Client: Which surface does this minibinder cover on its target, a putative pentatricopeptide protein from the IRL clade?

Target: MVMSYKVQFLSSNWIIIAKGFKLDHVSYRTLINELCKTGETRAALQVLRKIERILVKPNVLMYTTIIDSLCKDKLVIDAYDLYSEMIKKISPDVVTYNTLVHGFCIAGQLKEAIGFIDHTLLKT

Starting binder: SSPKRILKIILRLMRRLFKIRKAKLAAAKAAGNPGEVAKLLGGLSEEDKEKLEKMAETVGSPEENFDEAEKIAEEHPEYVEVLLQFLIDAILPN

Folding the sequences together gives this model.
Amino acid sequence: MVMSYKVQFLSSNWIIIAKGFKLDHVSYRTLINELCKTGETRAALQVLRKIERILVKPNVLMYTTIIDSLCKDKLVIDAYDLYSEMIKKISPDVVTYNTLVHGFCIAGQLKEAIGFIDHTLLKT
Amino acid sequence: SSPKRILKIILRLMRRLFKIRKAKLAAAKAAGNPGEVAKLLGGLSEEDKEKLEKMAETVGSPEENFDEAEKIAEEHPEYVEVLLQFLIDAILPN
């Protein structure tokens, strides 16, 4: 009972404090990176989804960081799905491309890596 | 646990952002740059500024609020998820 009032009081303070930060793309990328570094890749993806809902456009670095984290978690299909979503909204760079190729390679999916390389080279 | 780890990561981010903003505000004041001071404070309504001033008088600094949240998370695991949700709503509003 007393603890629930204390928690609600803290949360009201955080709303005001956070308004003063004026969080930007760098702050959100930092959050995503720290979550990925600790193995919280699912939470990092949820942060990306919330960023999209508040009309802050995720940048290439945010996508690439999560794609890389998914690959390191051996979730290469999920990484490719996120990449496929990304290209409908923003242009990936060479780092994004190399991250996914590397992910397919370390997962032993060389045929998929070669196919992805061929498709990417045809577009550039 | 996963929620507690995420909570601590976000609290660490908020501490760092607050420290950076506090340093920028102090530097702008020391340099006598009222335009930069106004820019740094421009995201807050007068009501929000008043609430921050009242908060400092009764509860303490924002750092103390972050410290108390971490203490609650360690001592009362049943509140970790609600603390996390409130913190997420504060940094990722709407």

Consultant: It covers a largely hydrophobic, helical surface running from the target's M3 through W14 and F21 to K50, with charged residues such as K19, E34 and E40 alongside. Every structure and binding outcome here is computed, and none is measured.

Client: What happens with S to R at position 2, L to Y at 87 and P to I at 93?

Consultant: This mutant is predicted to be strongly deleterious. Originally, binder S2 hydrogen-bonds to target E40, L87 rests against target W14, and P93 grazes target I54. The mutant has no reliable placement, so the cause is unclear.

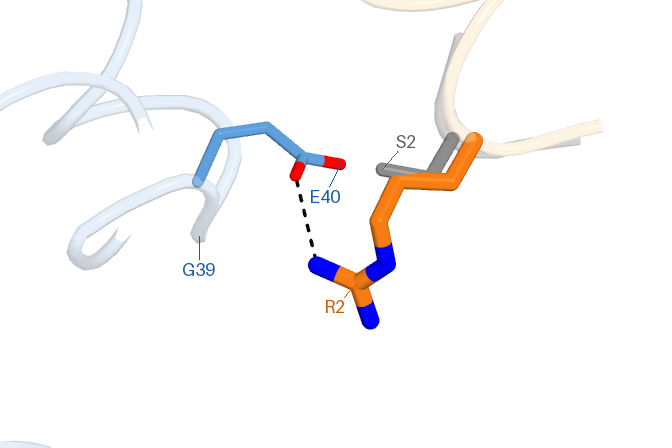
S to R at position 2 near target G39 and E40, with the old side chain gray, the new one orange and target residues blue. Only one of the repeated predictions is pictured each time, with dashes for its possible hydrogen bonds; the text counts only contacts that most of the models share.

Client: And L to A at position 13, F to M at 18 and F to S at 66?

Consultant: Expect sharply reduced affinity, with no dependable model of the complex. Binder L13 only skims the target, but F18 meets target F21, and F66 meets target W14 and I17. Removing both rings may cost hydrophobic contact.

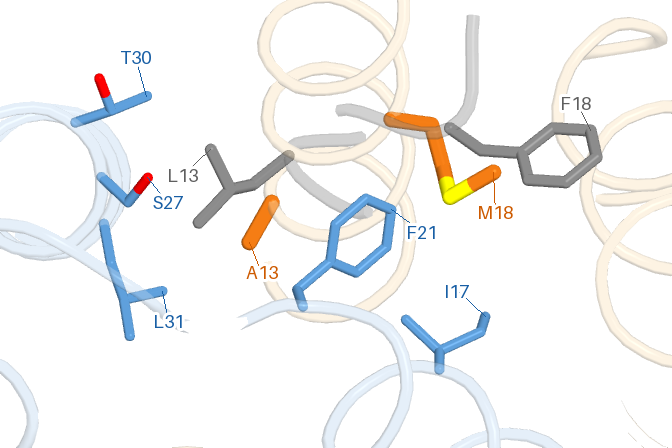
F to M at position 18 and L to A at 13, with target I17, F21, S27, T30 and L31.

Client: What about R to F at position 21 and D to E at 48?

Consultant: The pair is predicted to be beneficial and becomes the working design. Binder 21 gives up a hydrogen bond to target G20's backbone but still lies against target G20 and F21, a plausible home for a ring. The longer E48 keeps the salt bridge to target K19 and also reaches target I16. Either mutation could be responsible.

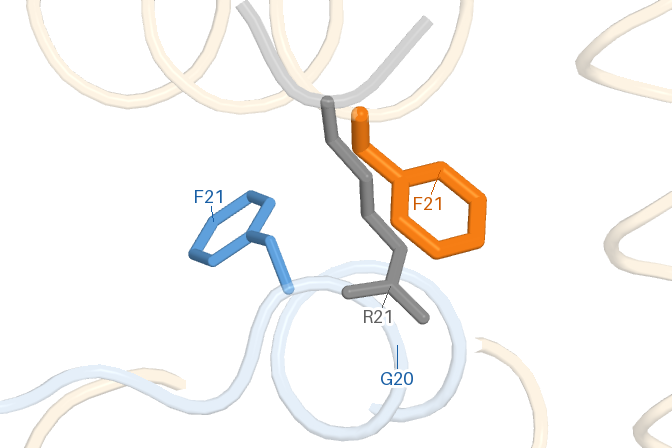
R to F at position 21, beside target G20 and F21.

Client: How do E to Q at position 48 and I to W at 88 compare?

Consultant: They are predicted to be neutral, so the working design stays. Binder Q48 keeps target I16 but loses the salt bridge, while position 88 trades target K50 for V47. The bridge may be dispensable, or the tryptophan may compensate.

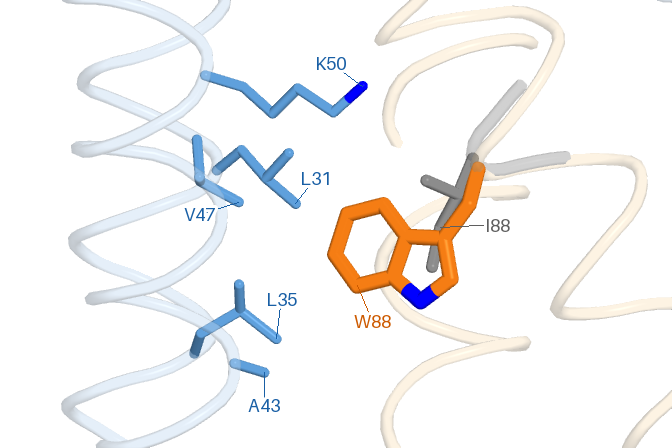
I to W at position 88, with target L31, L35, A43, V47 and K50.

Client: Suppose we take L to E at position 40 and N to V at 94?

Consultant: That is expected to reduce affinity. Binder V94 gains contact with target I54, but the backbone hydrogen bonds from binder 40 and G42 to target K22 disappear. The new charge may unsettle that stretch.

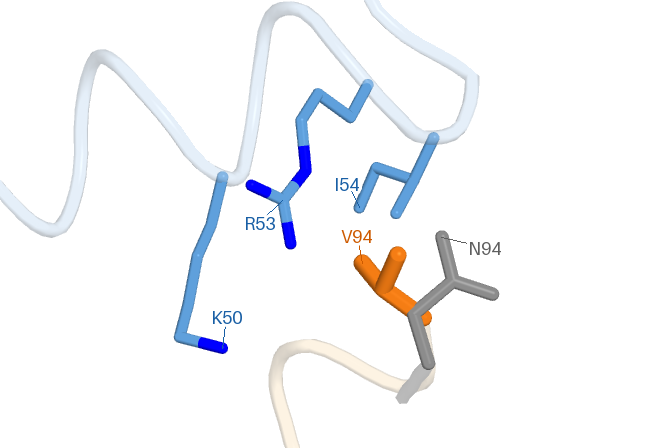
N to V at position 94, near target K50, R53 and I54.

Client: What of L to Y at position 52 and P to F at 93?

Consultant: The prediction is strongly deleterious. Binder L52 touches target I16 and I17, whereas tyrosine keeps only I16, and position 93 still just brushes target I54. Binder G42 also loses its bond to target K22. Tyrosine may fit poorly, though these shifts hardly explain so large a drop.

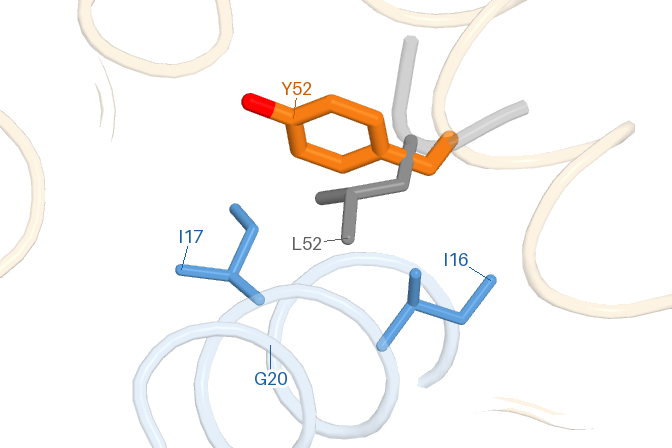
L to Y at position 52, with target I16, I17 and G20.

Client: How about F to Y at position 18, E to T at 48 and T to S at 58?

Consultant: Affinity is expected to fall steeply, and the binder's position becomes uncertain. Tyrosine adds a hydroxyl where binder F18 meets the nonpolar target I17 and F21, and threonine cannot replace E48's salt bridge to target K19. Either might matter, while binder T58 has no stable contact to lose.

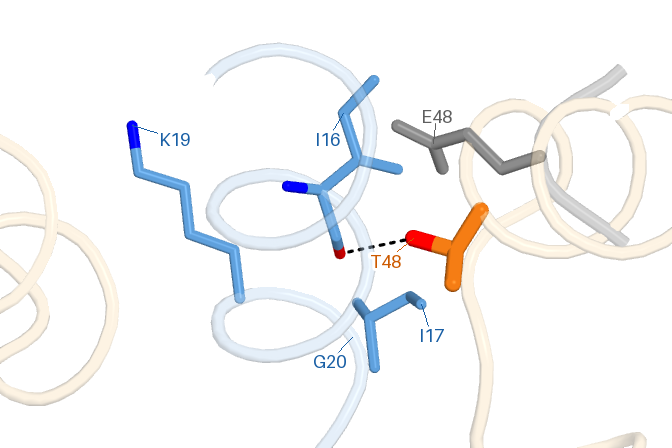
E to T at position 48, near target I16, I17, K19 and G20.

Client: And L to M at position 11, L to Q at 83 and L to P at 92?

Consultant: These are predicted to be highly deleterious, leaving no trustworthy arrangement. In the working design, L11 and L83 touch target W14, L83 also meets target V7, and L92 meets target Y28, V47 and K50. Glutamine's polarity or proline's backbone constraint could disrupt these patches.

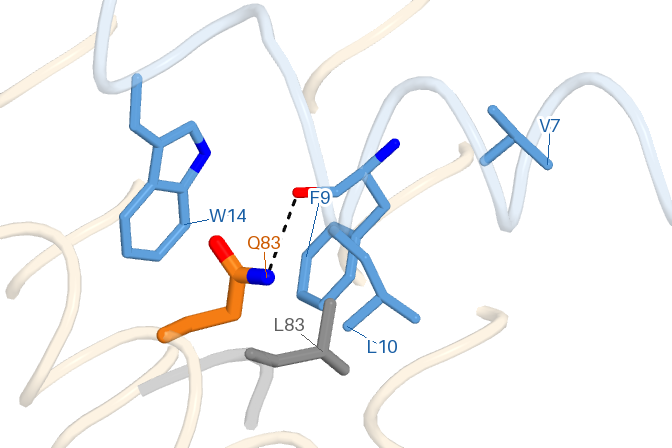
L to Q at position 83, with target V7, F9, L10 and W14.

Client: What do I to T at position 9 and L to M at 44 do?

Consultant: They are expected to reduce affinity. Binder 9 keeps target L35 but swaps T38 for E34, while binder 44 stays against target K19. A smaller, polar threonine probably covers the target's leucine less well.

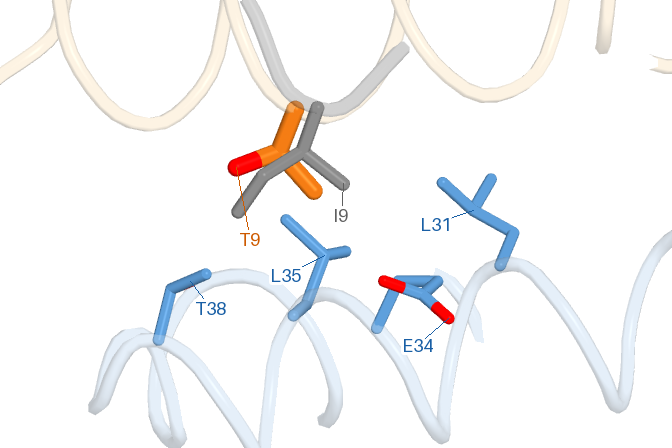
I to T at position 9, beside target L31, E34, L35 and T38.

Client: What about L to F at position 13, F to G at 86 and L to F at 92?

Consultant: This mutant is expected to enhance affinity and takes over as the working design. Binder F13 extends from target T30 and L31 to L23 and S27, and F92 retains target Y28, V47 and K50. Binder G86 gives up most of the old ring's contact with target V7, S11 and W14. Fuller packing at 13 may outweigh that, but no mutation is isolated.

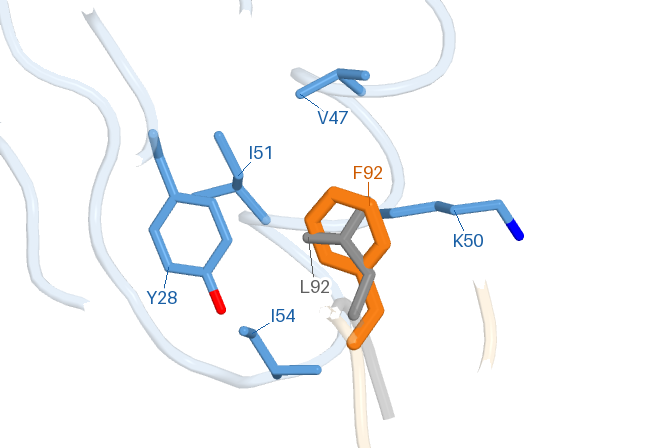
L to F at position 92, with target Y28, V47, K50, I51 and I54.

Client: And S to H at position 2 with F to D at 66?

Consultant: A large loss of affinity is predicted, without a credible bound structure. Binder S2's hydrogen bond to target E40 is at risk, and aspartate puts a charge where F66 meets target W14. Serine at 66 also appears in a strongly deleterious mutant, suggesting this spot prefers a hydrophobic ring.

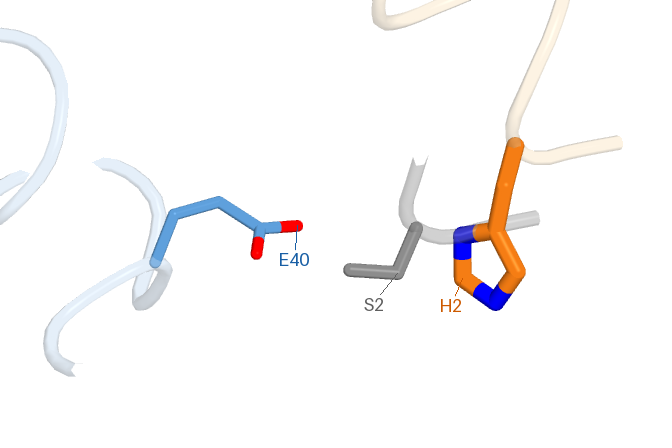
S to H at position 2 near target E40, with the mutant laid onto the earlier design's pose.

Client: How do F to Q at position 21 and Y to E at 79 fare?

Consultant: They are predicted to be deleterious. Binder Q21 replaces packing against target G20 with a hydrogen bond to its backbone, and E79 keeps target M3 but loses V7. Both sites may prefer nonpolar coverage, consistent with the earlier gain when arginine leaves 21.

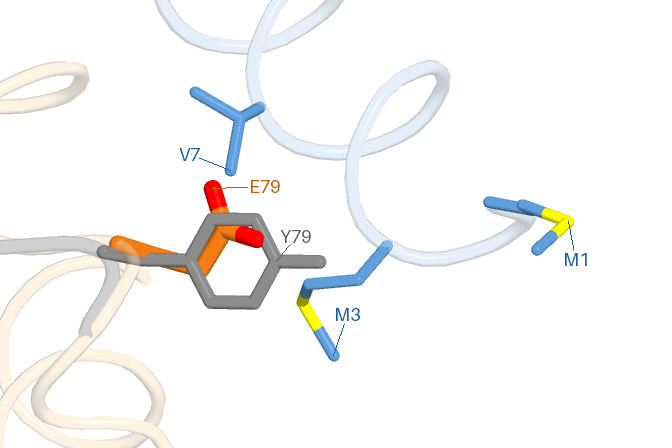
Y to E at position 79, with target M1, M3 and V7.

Client: What of F to Y at position 13, A to K at 69 and Y to H at 79?

Consultant: Expected affinity drops markedly. Binder Y13 hydrogen-bonds to target S27's backbone but loses target L23, and H79 loses target M3. Binder K69 adds target L10 to its contact with W14, possibly placing a costly charge among nonpolar groups.

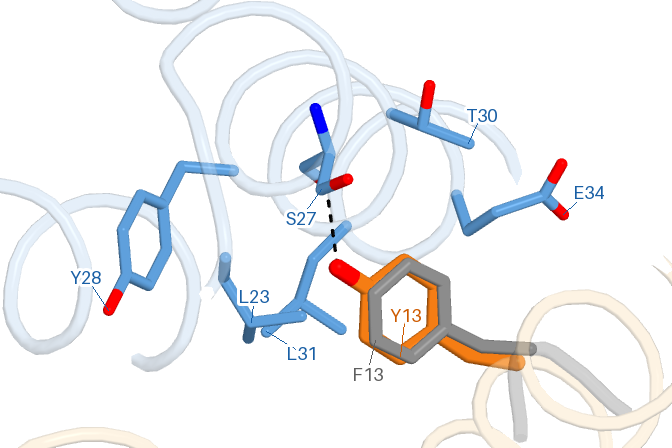
F to Y at position 13, with target L23, S27, Y28, T30, L31 and E34.

Client: And L to I at position 87 with F to Y at 92?

Consultant: The pair is predicted to be deleterious. Binder 87 keeps target W14 and 92 keeps target Y28, V47 and K50, though binder I88 loses K50. These contacts explain little, but altered branching or a partly buried hydroxyl might contribute.

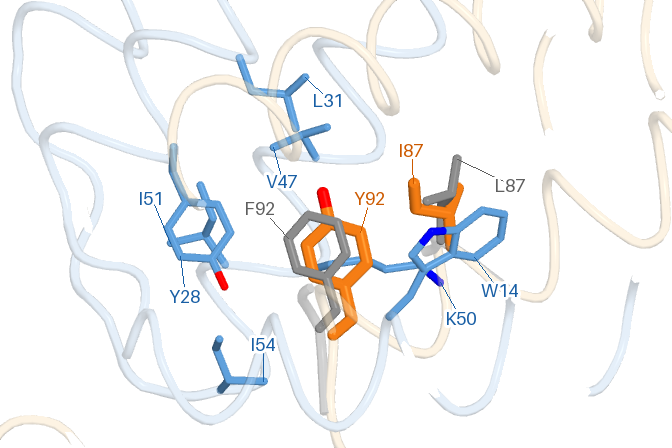
F to Y at position 92 and L to I at 87, with target W14, Y28, V47 and K50.

Client: What about K to R at position 39 and I to H at 91?

Consultant: They are expected to reduce affinity greatly, and the complex cannot be modelled reliably. Binder K39 scarcely reaches target K22, whereas I91 sits against target L23 and makes a backbone hydrogen bond to target Y28. A polar ring at that close contact seems the likelier problem.

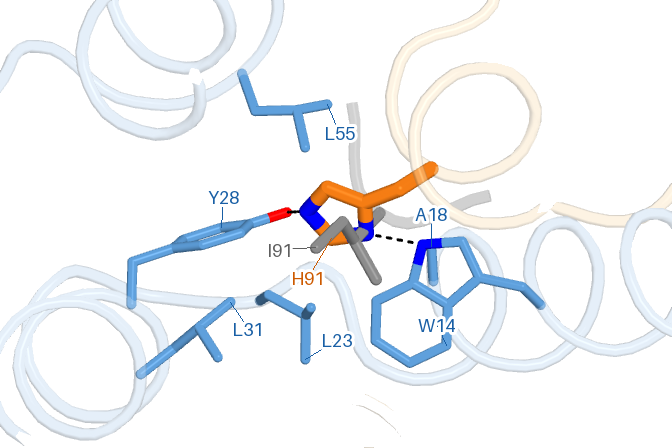
I to H at position 91, with target W14, A18, L23, Y28 and L31.

Client: And G to M at position 60 with N to Q at 65?

Consultant: This mutant is predicted to be beneficial and is carried forward as the working design. Binder 60, previously without steady contact, now brushes target L10. Binder Q65 keeps L10 and adds target N13, losing asparagine's hydrogen bond to target W14. Binder V59 and P62 also regain target F9 and I17, so this region may settle more snugly.

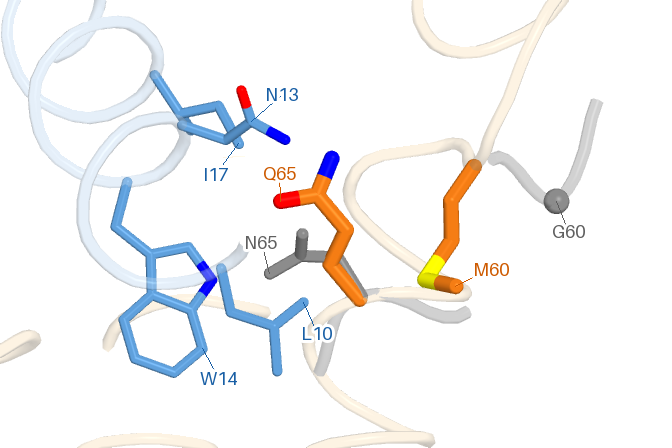
N to Q at position 65 and G to M at 60, with target L10, N13, W14 and I17.

Client: How about I to T at position 6, Y to V at 79 and F to L at 92?

Consultant: Affinity is expected to decline. Binder T6 hydrogen-bonds to target E40 in place of packing against it, V79 loses target S4, and L92 loses target I54. The smaller side chains probably cover too little surface.

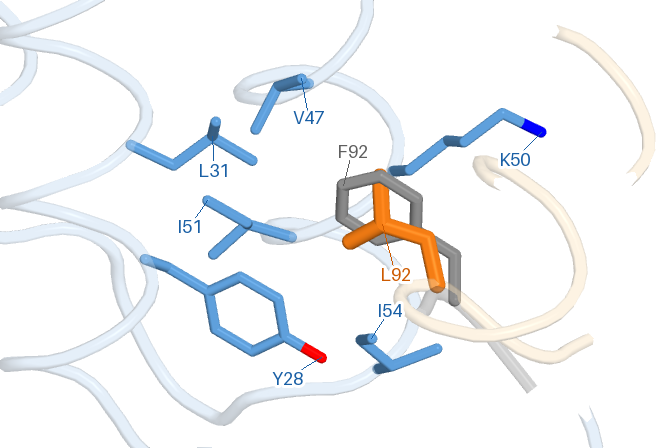
F to L at position 92, with target Y28, L31, V47, K50, I51 and I54.

Client: And R to Y at position 5 with E to W at 48?

Consultant: The predicted effect is severely deleterious. Binder Y5 touches target T38 and E40, and W48 touches target I16 and I17, but the salt bridges to target E40 and K19 vanish. Since glutamine at 48 appears in a neutral mutant, losing R5 or adding bulk may matter more than losing E48's charge.

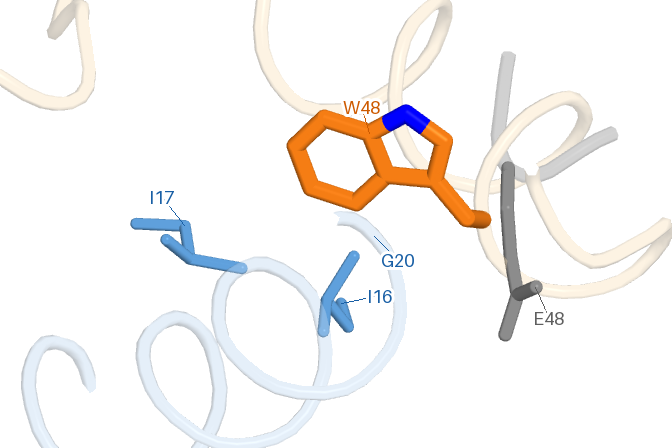
E to W at position 48 near target I16, I17 and G20, with the old binder laid onto the new pose.

Client: Which design is best overall?

Consultant: The working design, carrying F13, F21, E48, M60, Q65, G86 and F92, has a confidently modelled interface and far better predicted binding than the start.

Its sequence: SSPKRILKIILRFMRRLFKIFKAKLAAAKAAGNPGEVAKLLGGLSEEEKEKLEKMAETVMSPEEQFDEAEKIAEEHPEYVEVLLQGLIDAIFPN

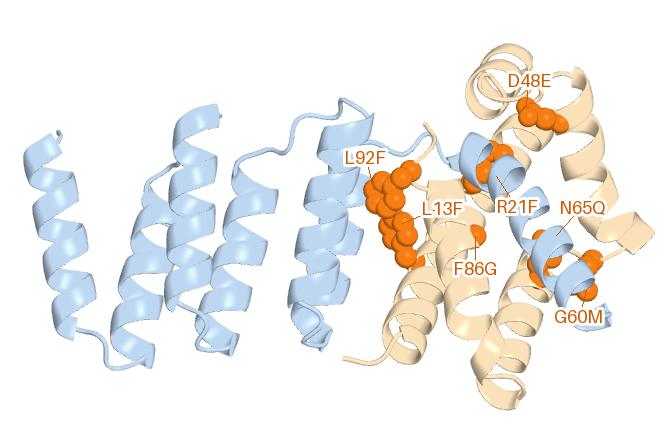
The final complex, with the target pale blue, the binder pale orange and side chains that differ from the start as orange spheres.

Client: So what does this target want from a binder?

Consultant: The predictions favor broad hydrophobic coverage, although grouped mutations leave individual roles uncertain. Target W14 is surrounded by binder F66, A69, L83 and L87. Phenylalanine suits binder 13 against target L23 and L31, 18 and 21 near target G20 and F21, and 92 against target Y28 and V47. Binder I6, I9 and I91 supply aliphatic contact, Y79 covers target M3 and V7, and M60 with Q65 is favored near target L10.

Charge fits at the edges, with binder R5 opposite target E40, R12 and R16 opposite target E34, and E48, perhaps less critically, opposite target K19. The predictions argue against polar or charged replacements in the hydrophobic patches, tyrosine in place of those phenylalanines, and trading packing for a hydrogen bond.